Q: The target is Muconolactone isomerase domain-containing protein, from Actinomycetes.

Target sequence: MRTMLVIHMDTQKASRMIDNNEMAQFMQSALERLRPEAAYFGPHGGARTAFVVIDLEEPSQLPSITEPFFSQLGATIEMFPVMTADDVRTGLQQLASS

Starting binder sequence: SDEDEKDPYYGLARLMFNIIARQVRREFPGFSEGEFRRLVRAEFLSALEVFFGPKRMREIRGKVERAFRRFLREFRRQQ

A: All structures and outcomes here are computed predictions, not laboratory measurements.

Q: What does changing binder leucine 12 to methionine do?

A: It gives a predicted loss, so the starting design remains the parent. This helix 2 position trades a branched side chain for a more flexible one, but neither version is placed reliably on the target, so contacts cannot explain the result.

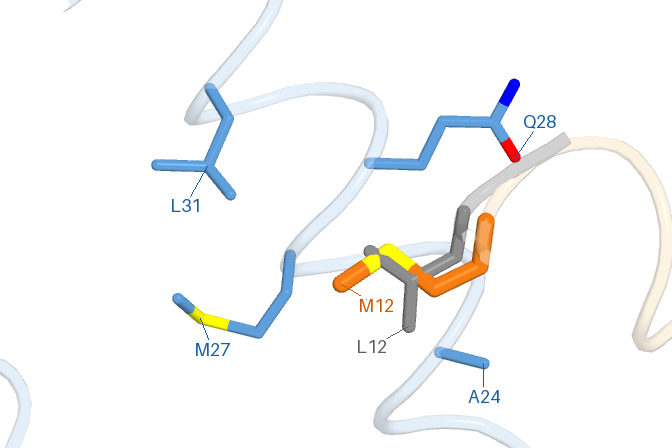
Leucine 12 to methionine, with the old side chain in gray, the new in orange, and target Ala24, Met27, Gln28 and Leu31 in blue. Here and below, any dashes link polar atoms that lie close in one sampled model; the text counts only contacts that most of the models share.

Q: What about glutamine 23 to methionine, in the same binder helix?

A: That substitution is predicted to impair binding and is dropped. Methionine lacks the amide with which glutamine forms hydrogen bonds, though with both placements uncertain, no lost partner can be identified.

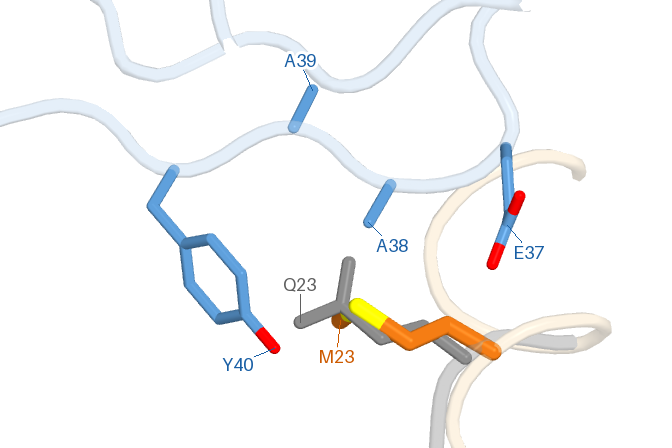
Glutamine 23 to methionine, with target Glu37, Ala38, Ala39 and Tyr40.

Q: And glutamine 23 to tryptophan?

A: It is also predicted to be deleterious, and the binder's placement stays unresolved. Since flexible and aromatic hydrophobic replacements both do worse, the polar amide may matter. Gln23 stays.

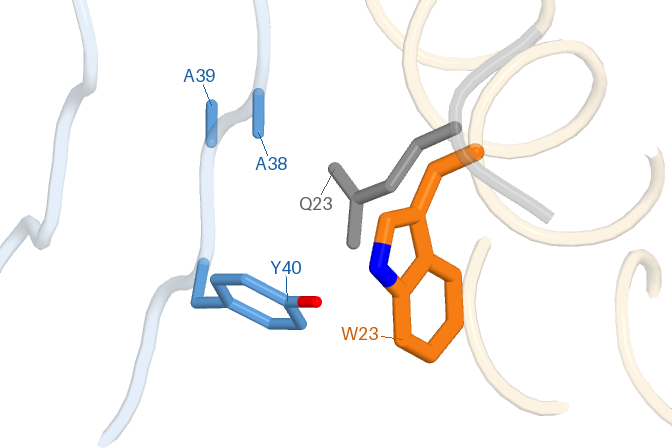
Glutamine 23 to tryptophan, with target Ala38, Ala39 and Tyr40.

Q: One turn along the binder helix, how does glutamate 27 to glutamine fare?

A: The substitution is predicted to be neutral, leaving the parent as it is. It removes a negative charge while preserving shape, and there is no dependable interface to inspect before or after.

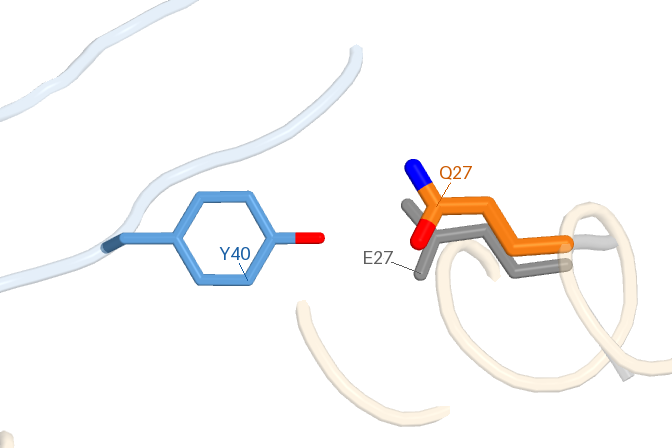
Glutamate 27 to glutamine, with target Tyr40.

Q: What happens with binder leucine 15 to isoleucine?

A: Predicted binding is about the same, so Leu15 stays. Isoleucine is equal in size and similarly hydrophobic, but branches closer to the backbone of helix 2. Neither design settles into a clear position on the target.

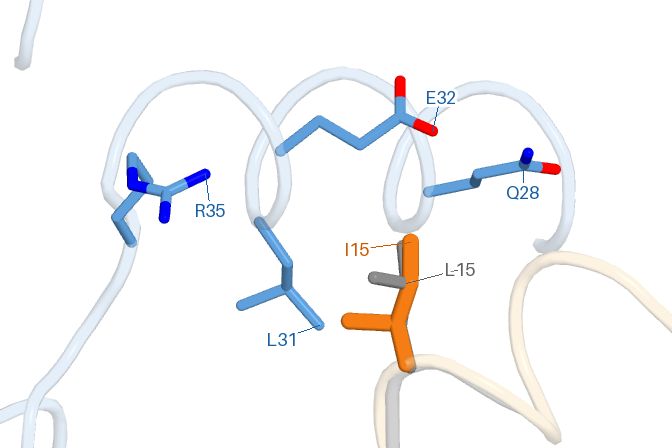
Leucine 15 to isoleucine, with target Gln28, Leu31, Glu32 and Arg35.

Q: What does reversing a binder charge, glutamate 27 to arginine, do?

A: This too is predicted to be neutral and is not kept. Negative, uncharged and positive polar residues perform alike here, although a binder whose placement remains uncertain says little about the target's charge preferences.

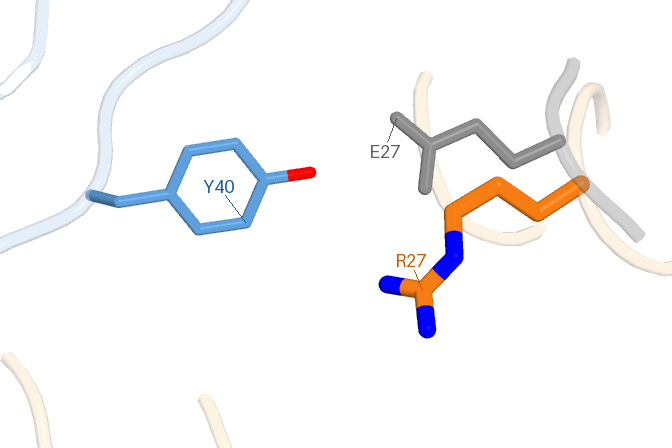
Glutamate 27 to arginine, with target Tyr40.

Q: Suppose a variant combines glutamate 27 to tryptophan with glutamate 43 to tryptophan.

A: The pair brings a predicted loss and is set aside. Bulky rings replace charges on binder helices 2 and 3 without producing a trustworthy arrangement of the complex. Neither substitution can be blamed individually.

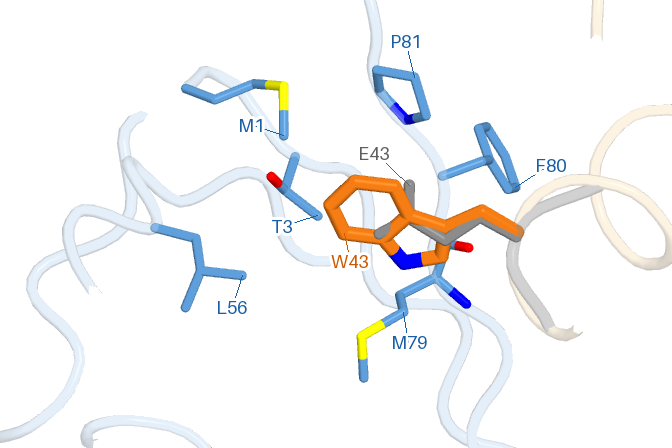
Glutamate 43 to tryptophan, with the old binder laid onto the new pose and target Met1, Thr3, Leu56, Met79, Phe80 and Pro81 drawn.

Q: How about methionine 16 to leucine together with glutamate 43 to arginine?

A: This variant is a predicted gain and becomes the parent. The binder now has a well-defined position: its Leu16, in helix 2, rests against target Leu31 and Phe41, while its Arg43, in helix 3, only grazes target Tyr40. Leucine plausibly suits that hydrophobic patch, but the substitutions come together, so neither earns the credit alone.

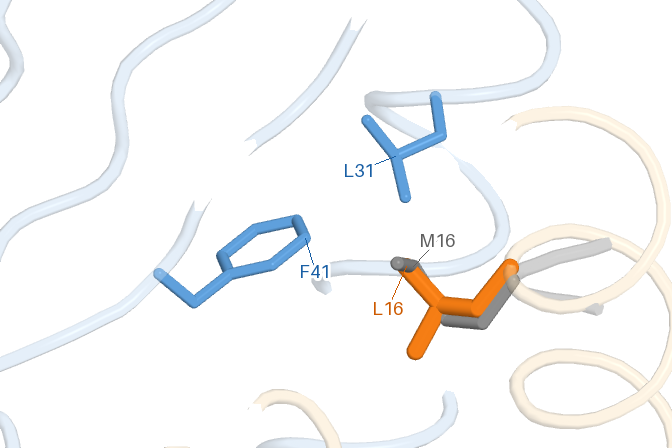
Methionine 16 to leucine, with target Leu31 and Phe41.

Q: From this parent, what does leucine 16 to phenylalanine do?

A: It is predicted to impair binding. Leucine fits against target Leu31 and Phe41, whereas phenylalanine leaves the whole placement in doubt. The site may have too little room for a rigid ring, however hydrophobic. Leu16 is retained.

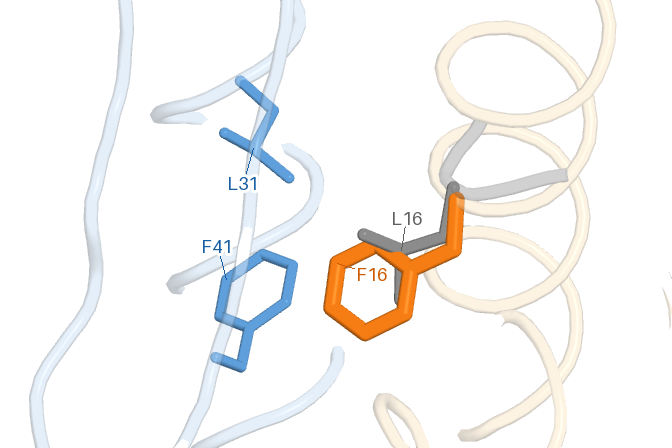
Leucine 16 to phenylalanine, with target Leu31 and Phe41.

Q: And alanine 47 to serine, in binder helix 3?

A: The prediction is essentially unchanged, and the parent keeps alanine. Both residues sit against target Phe41, suggesting that this contact tolerates a hydroxyl when the side chain stays small.

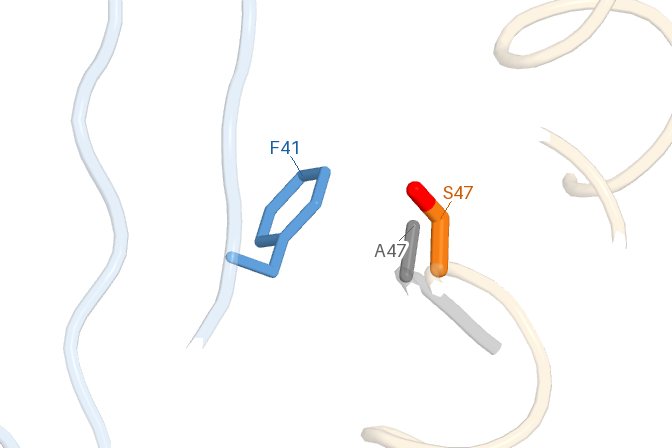
Alanine 47 to serine, with target Phe41.

Q: What comes of binder glutamine 23 to leucine?

A: A predicted loss, so Gln23 stays. In the parent it lies against target Ala38 and Tyr40 and hydrogen bonds to that tyrosine; with leucine, no reliable interface emerges. Leucine, methionine and tryptophan all lack glutamine's amide, which could explain why each does worse.

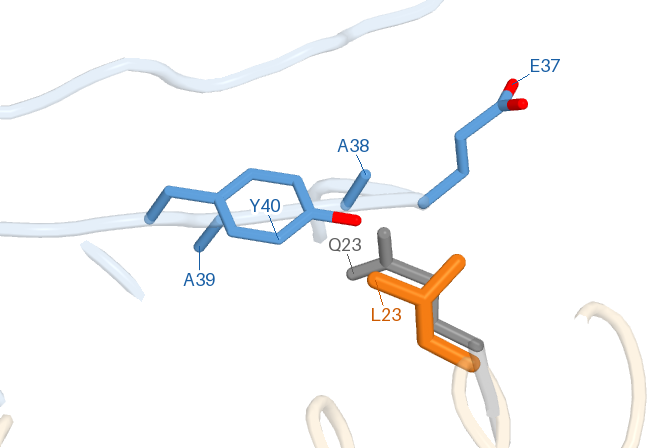
Glutamine 23 to leucine, with target Glu37, Ala38, Ala39 and Tyr40.

Q: How does the binder respond to arginine 43 to glycine?

A: The substitution is predicted to be deleterious, and Arg43 is kept. Its marginal contact with target Tyr40 hardly explains why the variant's placement becomes uncertain. Glycine's flexibility may destabilize helix 3, or the positive charge may contribute indirectly.

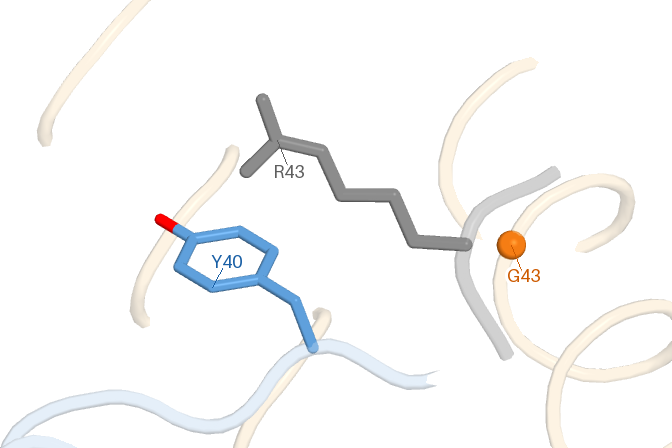
Arginine 43 to glycine, with target Tyr40.

Q: What about binder glutamate 27 to phenylalanine?

A: It is predicted to impair binding and is discarded. Glu27 hydrogen bonds to target Tyr40, which phenylalanine cannot do, and the variant no longer has a clear position. A preference for polar residues would also fit the earlier neutral glutamine and arginine variants and the loss with the tryptophan pair.

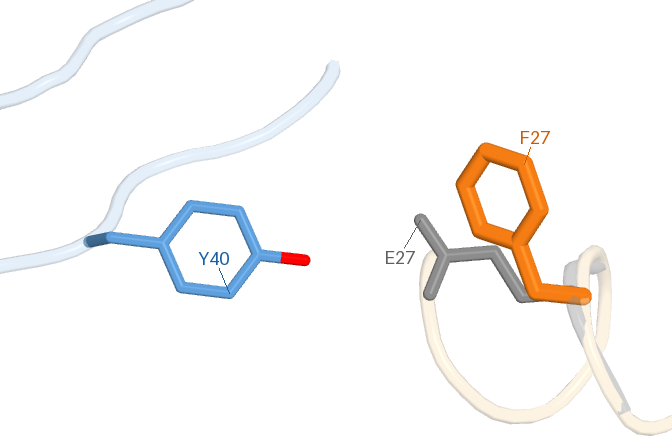
Glutamate 27 to phenylalanine, with target Tyr40.

Q: In binder helix 3, what does phenylalanine 51 to leucine do?

A: It yields a large predicted gain, making this variant the parent. Phenylalanine contacts target Met23, Met27 and Phe41. Leucine keeps Met27 and Phe41, and neighboring binder Val50 now meets target Gly42. The smaller side chain may let the helix seat more snugly, so touching fewer residues need not mean a poorer fit.

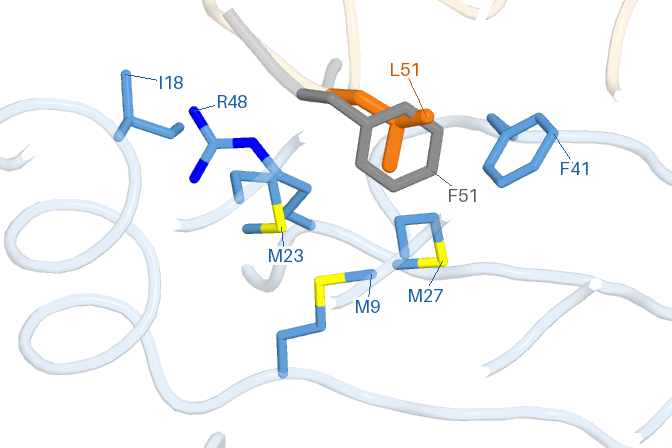
Phenylalanine 51 to leucine, with target Met9, Ile18, Met23, Met27, Phe41 and Arg48.

Q: And arginine 56 to glutamate, in binder helix 4?

A: That is predicted to be neutral, so Arg56 stays. Its hydrogen bond to target Asn21 gives way to glancing contacts with target Ile18 and Asn21, while a backbone hydrogen bond appears between binder Leu12 and target Gln28. These changes may offset each other.

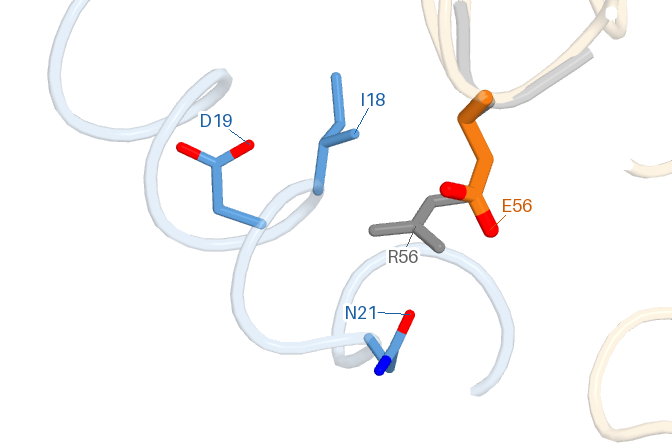
Arginine 56 to glutamate, with target Ile18, Asp19 and Asn21.

Q: How does glycine 11 to tyrosine fare, in binder helix 2?

A: The result is a predicted loss, and the parent keeps Gly11. Glycine only brushes target Gln28, whereas tyrosine presses against it. The contacts do not explain the loss, but added packing evidently does not guarantee a better design.

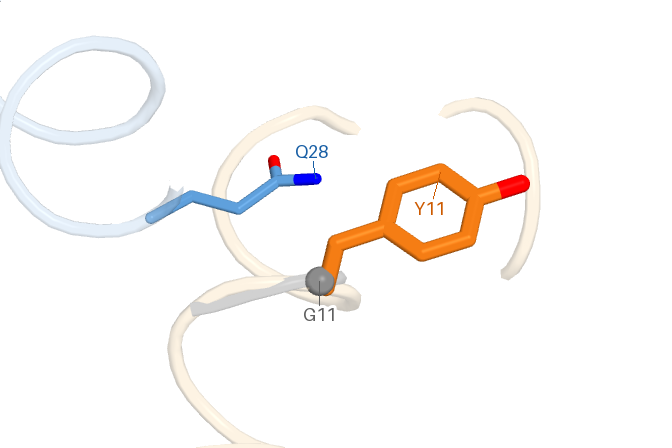
Glycine 11 to tyrosine, with target Gln28.

Q: What about proline 8 to leucine, in a binder loop?

A: Predicted binding changes little, and Pro8 remains. Proline skims target Ala24, and leucine skims target Asn21 and Ala24. Neither engages closely, as might be expected at the rim of an interface.

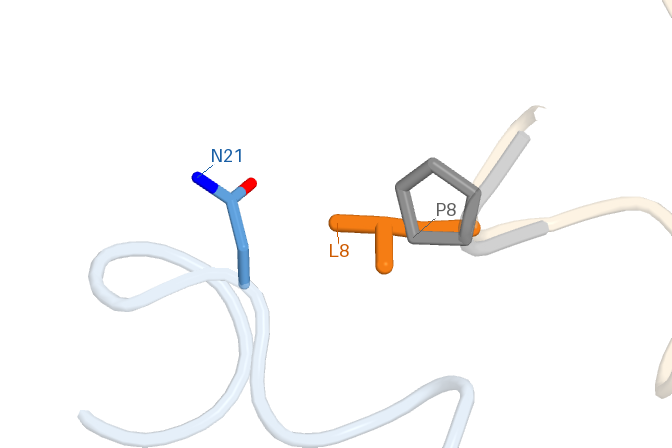
Proline 8 to leucine, with target Asn21.

Q: What happens with leucine 15 to valine, in binder helix 2?

A: It is predicted to be beneficial and is carried forward. Leucine lies against target Gln28, Leu31 and Glu32; valine keeps the latter two. Elsewhere, binder Phe52 gains contact with target Ile18, and binder Arg56 hydrogen bonds to that residue's backbone. Packing is lost between binder Ile19 and target Ala38, and between binder Val50 and target Arg48.

A smaller side chain may allow a shift toward target Ile18. That would fit the neutral result for the larger isoleucine, although that variant has a different parent.

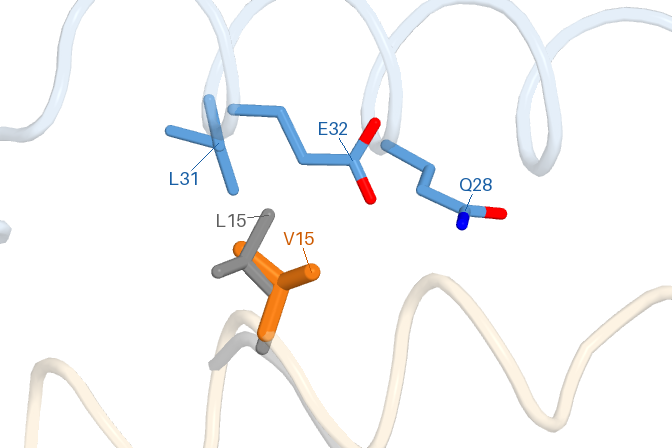
Leucine 15 to valine, with target Gln28, Leu31 and Glu32.

Q: Which design is best overall?

A: The one combining leucine 15 to valine, methionine 16 to leucine, glutamate 43 to arginine and phenylalanine 51 to leucine. It is a large predicted gain over the start, with a confidently modelled interface.

Its sequence: SDEDEKDPYYGLARVLFNIIARQVRREFPGFSEGEFRRLVRARFLSALEVLFGPKRMREIRGKVERAFRRFLREFRRQQ

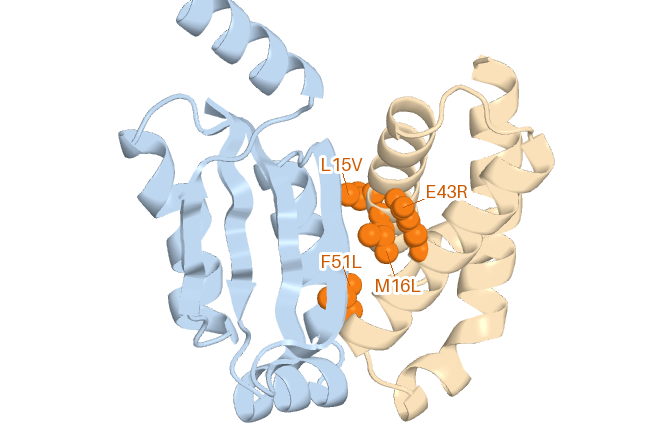
The whole final complex, with the target in pale blue, the binder in pale orange and side chains that differ from the start as orange spheres.

Q: What does this target want from a binder?

A: The predictions favor a hydrophobic center made of moderately sized side chains. Binder Leu16, Ala47, Val50 and Leu51 gather around target Phe41, with Leu51 also reaching target Met27, while binder Val15 and Ile19 cover target Leu31. Leucine is preferred to phenylalanine at binder positions 16 and 51, valine to leucine at 15, and either alanine or serine serves at 47. Binder Tyr9, Leu12 and Phe52 extend the packing around target Ala24.

Beside that center, they favor polar partners for the target's strand. Binder Gln23 hydrogen bonds to target Tyr40 and the Ala39 backbone, binder Glu27 to target Tyr40, and binder Arg26 to the backbone of target Glu37. Binder Arg43 is worth keeping despite its unclear role, whereas positions 8 and 56 tolerate the substitutions tried.

The predictions disfavor hydrophobic replacements at binder positions 23 and 27, tyrosine at 11, methionine at 12 and glycine at 43. Overall, they reward close fit and preserved hydrogen bonds over added bulk: every variant that introduces an aromatic ring is a predicted loss.